Biochemist: The target is bacterial large ribosomal subunit protein uL22: MEFTAKQNNIRVSPQKLRLLVDLVRGKNVQKAIDEMHFSTKKLSKTVEKLLKSAVNNASQSRGVNLDNLYVKRAFVGKGPTMKRFMTRARGGASNILKRSSHITVILDEKQ

The starting nanobody, numbered sequentially, is: EVQLVESGGGLVQAGGSLRLSCVASGIISDSNALAWYRQPPGNERDWVATIWRRLKFYADSVKGRFTVSRDNAKNTLYLQMNSLEPEDTATYYCWDDSRKIWGQGTLVTVSS

Predicted starting complex, target first:
């Protein structure tokens, strides 16, 4: 019995987001949420919110022991990359790449 | 053997408020997932809210109107129900997910 949550179009590169996702993969979900909650990183709040959303989906089911939920799968997909035009102080212009990501977490109950 | 006893139900006008209590005869802790369910007349028992550790979860139909809370020192689970609507009419049950036990239920009737 798996519980999934997804968030699309997170304004961060997939590489940066994968670093956080790797920290939560395989962990008990309560422990993962606590680690993200007490982290000072802004991106951790995004991961915390997603984990809470997956637990919310599980909490609607009677008989699911929330203390036994763990992060079975967690992965990051590449979202759209946008070019931004920025004027430099010397009158020139340059392009800046704005990357985005999609994140999916899948919880399951341990036996 | 631990038992759960709900109280606080009754008749209330639409737009009104009630506070339900569920007293456990044994010790509850933050790791106990505790929940409120409701059974409208002639329907199945529906999930309303869950409190687990420091987290609270709500069904979409009650979000913003209901608040679940607990007082571990009193072994009591609460449900504060505001802005009640006739569709909130149901028997409300508390559920201890760790012990897999139900309370007896308390009837809430919301009249227009």
């Amino acid at each position: 019995m798996e519980f999934t949550a997804k968030q699309n179009n997170i304004r961060v590169s997939p590489q940066k987001l994968r670093l956080l996702v790797d920290l939560v993969r395989g962990k008990n979900v309560q422990k993962a949420i606590d680690e993200m909650h007490f982290s000072t990183k802004k991106l951790s709040k995004t991961v915390e919110k997603l984990l809470k959303s997956a637990v919310n989906n599980a909490s609607q089911s009677r008989g699911v022991n929330l203390d036994n939920l763990y992060v079975k799968r967690a992965f990051v997909g590449k979202g759209p990359t946008m070019k931004r035009f920025m004027t430099r102080a010397r009158g020139g212009a340059s392009n800046i790449l704005k990357r985005s990501s999609h994140i999916t977490v899948i919880l399951d109950e341990k036996q | 053997e631990v038992q759960l006893v709900e109280s606080g139900g009754g008749l209330v006008q639409a737009g009104g408020s009630l506070r339900l209590s569920c007293v456990a005869s044994g010790i509850i802790s933050d790791s106990n997932a505790l929940a409120w369910y409701r059974q409208p007349p002639g329907n199945e028992r529906d999930w309303v809210a869950t409190i687990w550790r420091r987290l609270k979860f709500y069904a979409d139909s009650v979000k913003g109107r209901f608040t679940v809370s607990r007082d571990n020192a009193k072994n009591t689970l609460y449900l504060q129900m505001n802005s009640l609507e006739p569709e909130d009419t149901a028997t409300y049950y508390c559920w201890d997910d760790s012990r897999k036990i139900w309370g007896q239920g308390t009837l809430v009737t919301v009249s227009s």

Structural biologist: Every structure and outcome here is a prediction, and none rests on a binding measurement.

Biochemist: What does p.Arg53Thr+p.Lys100Gln do to the nanobody?

Structural biologist: Arg53, in CDR2, lies against target Gln30 and forms a salt bridge with Asp67, while Lys100, in CDR3, grazes target Gly63. The mutant ranks far lower than the start and has no reliable pose. Losing the bridge may matter, but the substitutions cannot be separated.

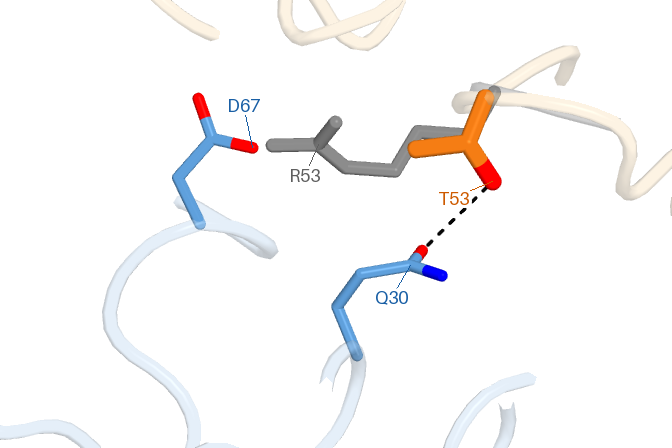
The p.Arg53Thr site by target Gln30 and Asp67, with the old side chain gray, the new one orange and target residues blue. Only one of the repeated predictions is pictured each time, with dashes for its possible hydrogen bonds; the text follows the consensus of the predictions, so the two can differ.

Biochemist: And p.Phe57Gln+p.Lys100Ala?

Structural biologist: Besides changing Lys100, this replaces a CDR2 ring resting on target Val55, Asn56 and Ser59. It is predicted to destabilize the complex greatly, leaving the placement uncertain. Glutamine may cover that helical surface poorly.

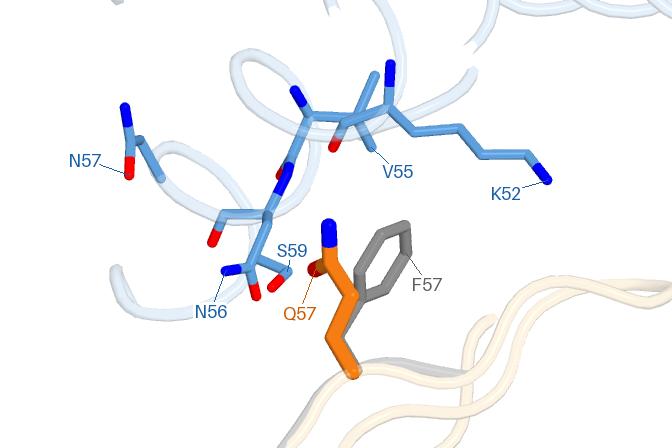
The p.Phe57Gln substitution, overlaid on the earlier pose, near target Val55, Asn56 and Ser59.

Biochemist: What about p.Ser31Phe+p.Phe57Ser?

Structural biologist: Ser31, in CDR1, only brushes target Asp67, and Phe57 covers the same helix. This ranks far lower, with no trustworthy pose. Removing the ring is a plausible cause, though new bulk at 31 could contribute.

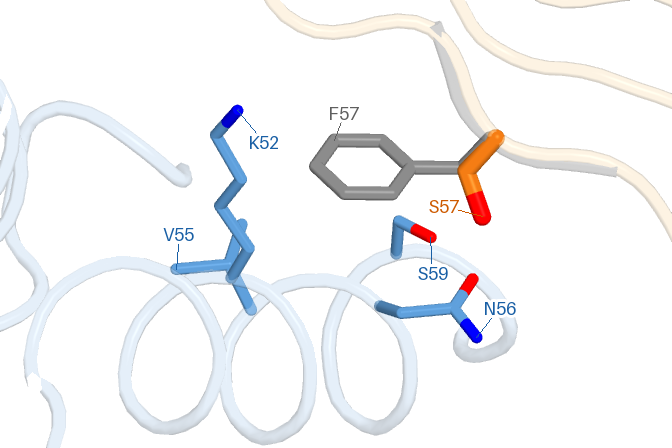
The p.Phe57Ser substitution, superimposed on the earlier pose, near target Val55, Asn56 and Ser59.

Biochemist: How does p.Ala33Pro+p.Arg54Lys+p.Asp97Gln fare?

Structural biologist: Ala33, in CDR1, skims target Leu66, and Asp97, in CDR3, skims the target's Gly63 to Leu66 stretch. Arg54, in CDR2, pairs with target Asp34 and leans on His37. The mutant ranks lower, and its pose is too uncertain for contacts to explain why.

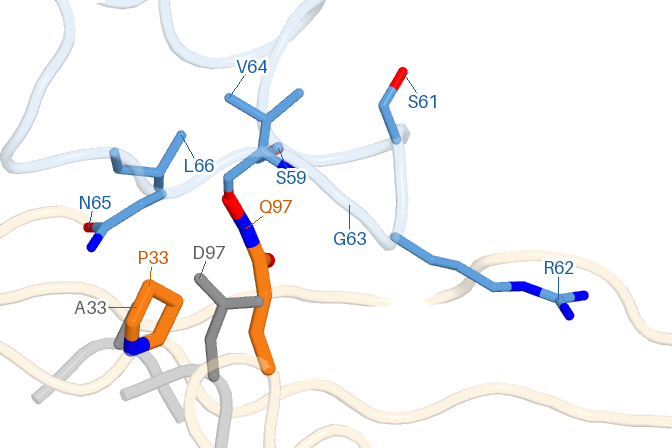
The p.Asp97Gln and p.Ala33Pro sites beside target Gly63, Val64, Asn65 and Leu66.

Biochemist: Suppose we take p.Ser31Val+p.Arg53Glu?

Structural biologist: Both original residues face target Asp67, Ser31 loosely and Arg53 through its salt bridge. A large destabilization is predicted, with no dependable pose. Glutamate might repel Asp67, so the start remains the best design so far.

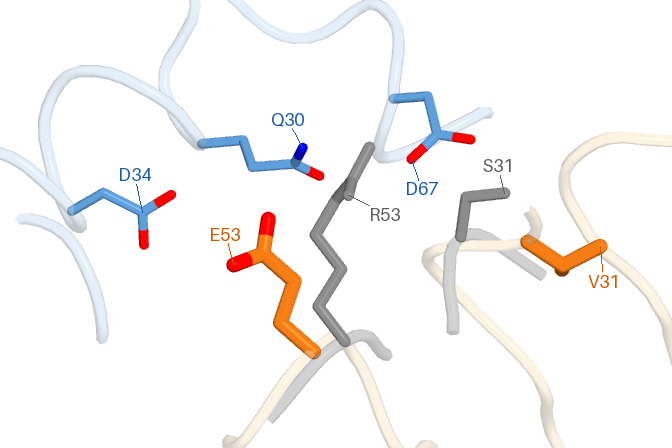
The p.Arg53Glu and p.Ser31Val sites near target Gln30, Asp34 and Asp67.

Biochemist: What happens with p.Ala33Gln+p.Leu55Tyr+p.Ser98Lys?

Structural biologist: Ala33 hardly reaches target Leu66, CDR2's Leu55 sits against target Ile33 and Lys52, and CDR3's Ser98 has no lasting contact. This ranks far higher and becomes the best design so far. Gln33 lies against Leu66 and hydrogen-bonds to the target backbone at Val64 and Leu66. Tyr55 keeps leucine's contacts and adds a hydrogen bond to target Asp34, while Lys98 finds no steady partner. The added bonds probably help, though no single substitution can be credited.

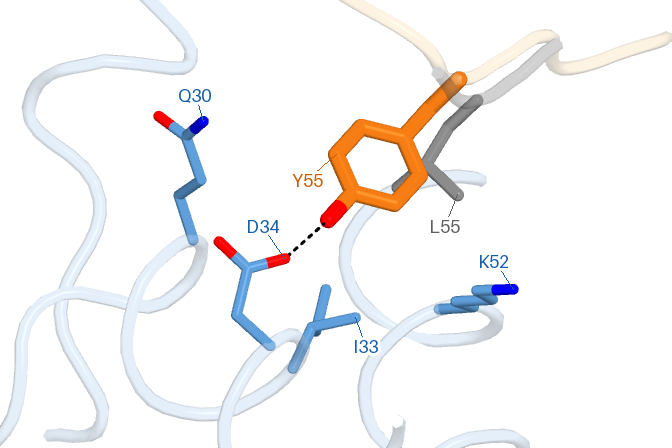
The p.Leu55Tyr site with target Gln30, Ile33, Asp34 and Lys52.

Biochemist: Building on that, what about p.Asn32Ser+p.Asp97Asn?

Structural biologist: Asn32, in CDR1, has no regular contact, and Asp97 now hydrogen-bonds to the backbone of target Gly63. The pair is predicted to stabilize the complex, and both are carried forward. Ser32 stays unengaged, but Asn97 rests on Gly63 and bonds to the backbone of both Gly63 and Val64. Nanobody Lys98 also gains a salt bridge with target Asp67. An amide can donate hydrogen bonds as well as accept them, which may suit this loop.

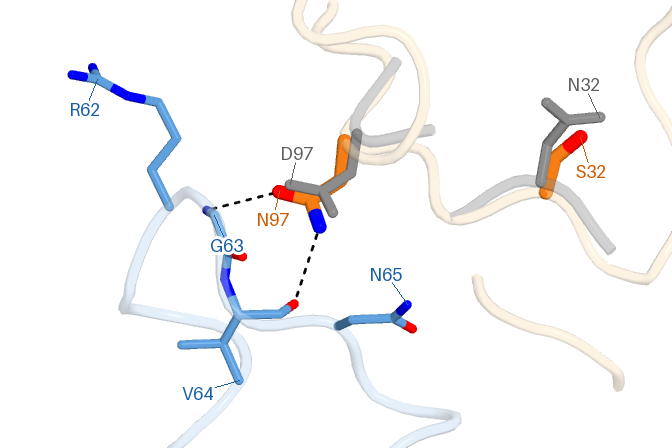
The p.Asp97Asn and p.Asn32Ser sites, shown with target Arg62, Gly63, Val64 and Asn65.

Biochemist: What follows from p.Tyr55Phe+p.Trp95Tyr?

Structural biologist: Tyr55 contacts target Ile33, Lys52 and Asp34, and CDR3's Trp95 lies against target Arg62. The ranking is essentially unchanged, so neither is kept. Both new rings preserve the packing, but the Asp34 bond disappears, as does one from nanobody Trp47 to the backbone of target Ser59. The hydroxyl at 55 seems dispensable.

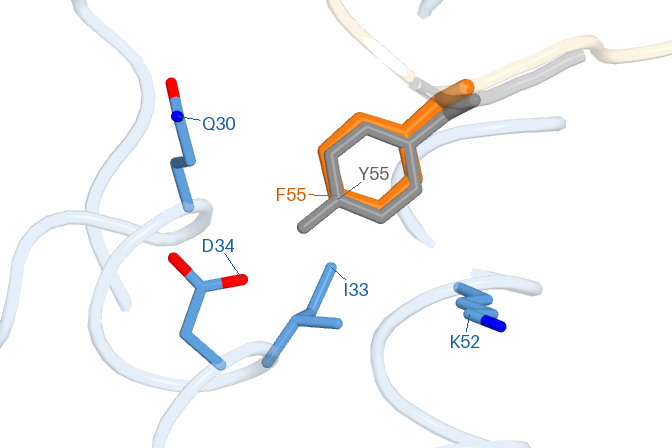
The p.Tyr55Phe site beside target Ile33, Asp34 and Lys52.

Biochemist: And p.Trp52Tyr+p.Tyr58Ser, both in CDR2?

Structural biologist: Trp52 covers target Gln30, Leu66 and Asp67 and hydrogen-bonds to Asp67, while Tyr58's backbone bonds to target Asn56. This mutant ranks lower than the best design so far. Tyr52 keeps those partners and adds a bond to Asp67's backbone, but Ser58 loses Asn56 and nanobody Arg53 leaves Gln30. Those nearby losses may outweigh the gain.

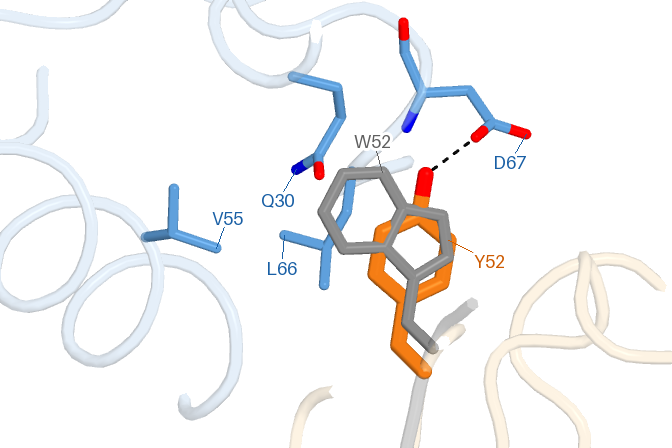
The p.Trp52Tyr site among target Gln30, Leu66 and Asp67.

Biochemist: Where does p.Ser29Thr+p.Arg53Tyr+p.Asn97Gln land?

Structural biologist: Ser29, in CDR1, has no stable partner, Arg53 bonds to target Gln30 and Asp67, and Asn97 holds the target loop. It ranks about level and is not adopted. Thr29 remains unengaged, Tyr53 only packs against Gln30, and Gln97 bonds to target Arg62's backbone while touching Gly63 and Val64. So the salt bridge at 53 appears replaceable, at least in this combination.

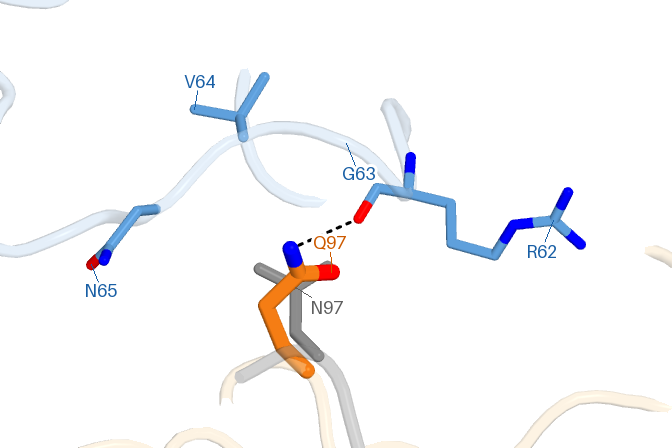
The p.Asn97Gln site along target Arg62, Gly63 and Val64.

Biochemist: What does p.Thr50Asn+p.Asn97Lys give?

Structural biologist: Thr50, in CDR2, touches target Ser59, and Asn97 bonds to target Gly63 and Val64. The prediction is a less stable complex. Asn50 hydrogen-bonds to Ser59, and Lys97 to the target backbone at Ser61 and Val64. Nanobody Gln33 trades its Val64 bond for others, and Trp52 no longer lies against target Asp67. That rearrangement, or a positive charge beside target Arg62, may be the cost.

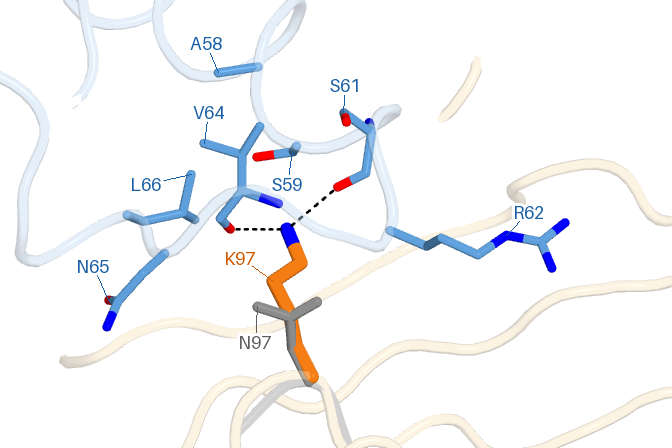
The p.Asn97Lys site near target Ser61, Arg62 and Val64.

Biochemist: How about p.Trp52Lys+p.Trp95Tyr?

Structural biologist: Trp52 spans target Gln30, Leu66 and Asp67, and Trp95 meets target Arg62. This ranks far lower. Lys52 in the nanobody gains a salt bridge to Asp67 and a bond to target Asn65, but gives up Gln30 and Leu66. Tyr95 still meets Arg62 and was tolerated earlier, so the missing ring at 52 is the likelier cause.

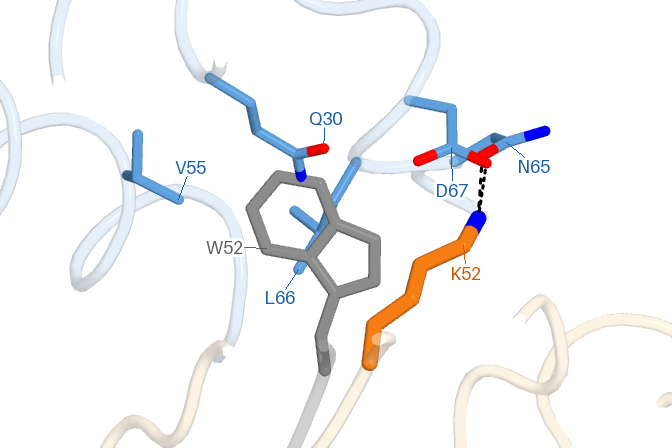
The p.Trp52Lys site with target Gln30, Asn65, Leu66 and Asp67.

Biochemist: What is predicted for p.Arg54Glu+p.Phe57Tyr+p.Asn97Asp?

Structural biologist: Arg54 pairs with target Asp34, though it also lies near the target's positive Lys52. Phe57 covers the target helix and Asn97 holds the loop. The complex is predicted to be much less stable. Tyr57 keeps the ring's contacts, but Glu54 puts negative charge beside Asp34, and Asp97 lacks the bond to target Val64. Repulsion and weaker loop bonding could both contribute.

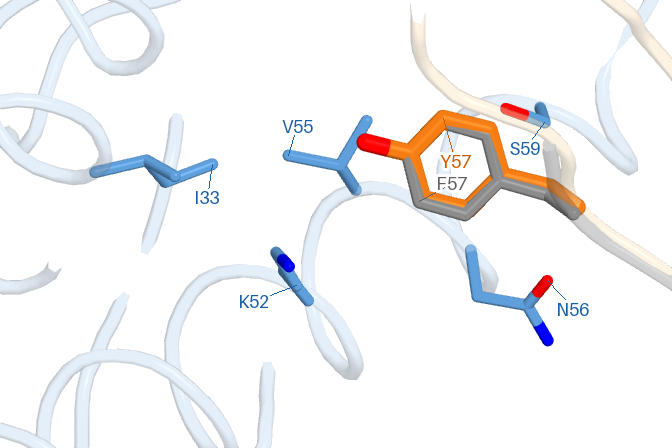
The p.Phe57Tyr site against target Val55, Asn56 and Ser59.

Biochemist: And p.Trp52Phe+p.Tyr58Asn?

Structural biologist: Trp52 both packs and hydrogen-bonds at target Asp67, and Tyr58 bonds to target Asn56. The mutant ranks lower. Asn58 keeps its backbone bond, and Phe52 keeps the packing but cannot bond to Asp67. Nanobody Arg53 also stops packing against target Gln30. Since the tyrosine mutant fell too, tryptophan's size may matter, although both mutants also change position 58.

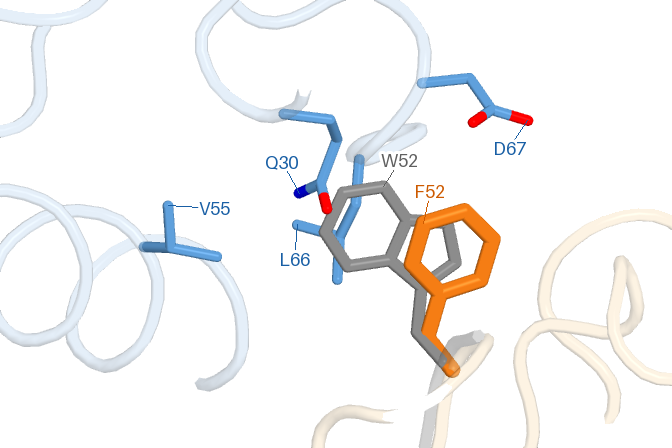
The p.Trp52Phe site beside target Gln30, Leu66 and Asp67.

Biochemist: What comes of p.Arg53Lys+p.Phe57Ile?

Structural biologist: Arg53 engages target Gln30 and Asp67, and Phe57 spans target Val55, Asn56 and Ser59. The ranking falls sharply. Lys53 preserves arginine's contacts, whereas Ile57 reaches only Asn56, and nanobody Trp47 and Tyr58 lose their hydrogen bonds. This suggests that position 57 needs a broad ring rather than just a hydrophobic side chain.

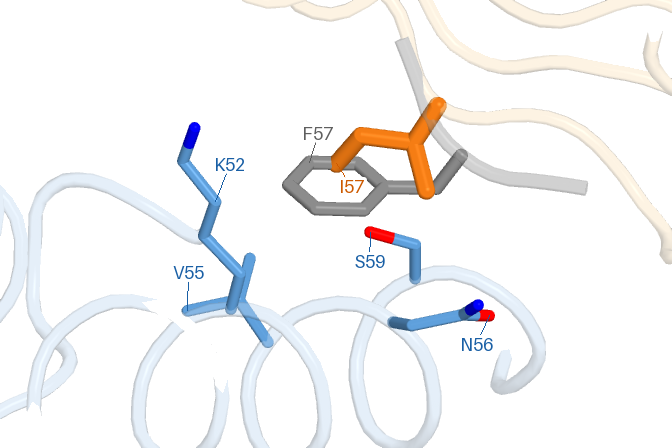
The p.Phe57Ile site facing target Val55, Asn56 and Ser59.

Biochemist: How does p.Tyr55Asn+p.Phe57Asp+p.Asn97Val compare?

Structural biologist: Tyr55 rests on target Ile33 and Lys52, Phe57 on the neighboring helix surface, and Asn97 on the loop. Together these are predicted to destabilize the complex severely. Asn55 and Val97 make only glancing contact, and Asp57 bonds to target Ser59 but loses Val55. New hydrogen bonds apparently cannot offset the lost packing and loop bonds.

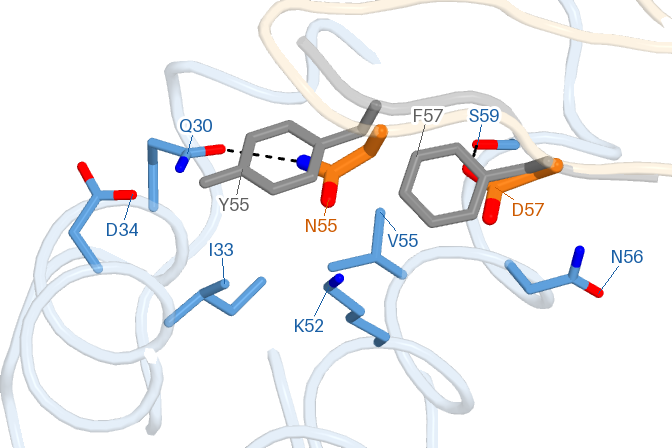
The p.Phe57Asp and p.Tyr55Asn sites with target Ile33, Lys52, Val55, Asn56 and Ser59.

Biochemist: And p.Arg53Ser+p.Phe57Gln+p.Tyr58Leu?

Structural biologist: Arg53 holds target Gln30 and Asp67, Phe57 covers Val55, Asn56 and Ser59, and Tyr58 bonds to Asn56. This ranks far below the best design so far. Ser53 keeps only a bond to Gln30, and Leu58 scarcely meets Asn56. Gln57 bonds to Ser59 but leaves Val55, again hinting that polar contact cannot replace the ring.

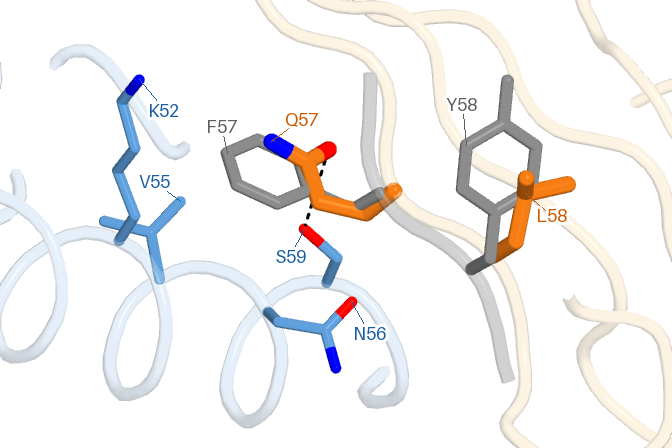
The p.Phe57Gln and p.Tyr58Leu sites near target Val55, Asn56 and Ser59.

Biochemist: Which design is best overall?

Structural biologist: It is p.Asn32Ser+p.Ala33Gln+p.Leu55Tyr+p.Asp97Asn+p.Ser98Lys, which ranks far higher than the start and has a confidently predicted interface. Its sequence is: EVQLVESGGGLVQAGGSLRLSCVASGIISDSSQLAWYRQPPGNERDWVATIWRRYKFYADSVKGRFTVSRDNAKNTLYLQMNSLEPEDTATYYCWDNKRKIWGQGTLVTVSS

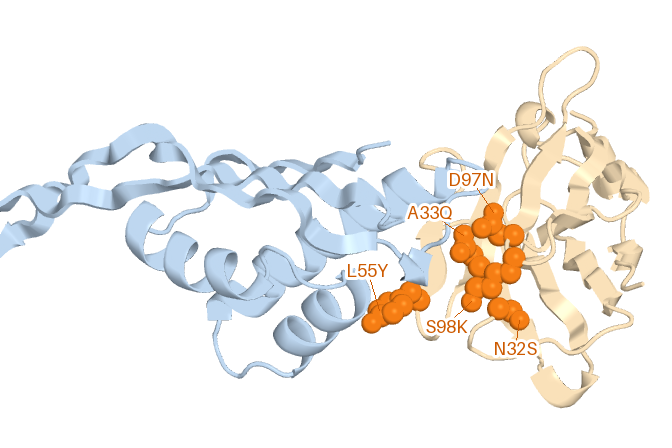
The final complex, with the target pale blue, the nanobody pale orange and side chains that differ from the start as orange spheres.

Biochemist: So what does this target want from a binder?

Structural biologist: The predictions favor aromatic coverage from CDR2: tryptophan at 52 over target Gln30, Leu66 and Asp67, tyrosine or phenylalanine at 55 against Ile33 and Lys52, and phenylalanine at 57 across Val55, Asn56 and Ser59. They favor amides at nanobody positions 33 and 97 for bonding to the target's loop backbone. In the best design, nanobody Tyr37, Trp95 and Trp102 surround target Arg62, and Trp47 lies on target Ser59 and Gln60.

Positive residues at nanobody 53, 54 and 98 complement target Asp67 and Asp34, although tyrosine can be tolerated at 53. The predictions disfavor acids at 53 or 54, and trading the rings at 52 or 57 for nonaromatic side chains, even ones that add a polar bond. Every mutant changes several residues, so each single-position preference remains an inference.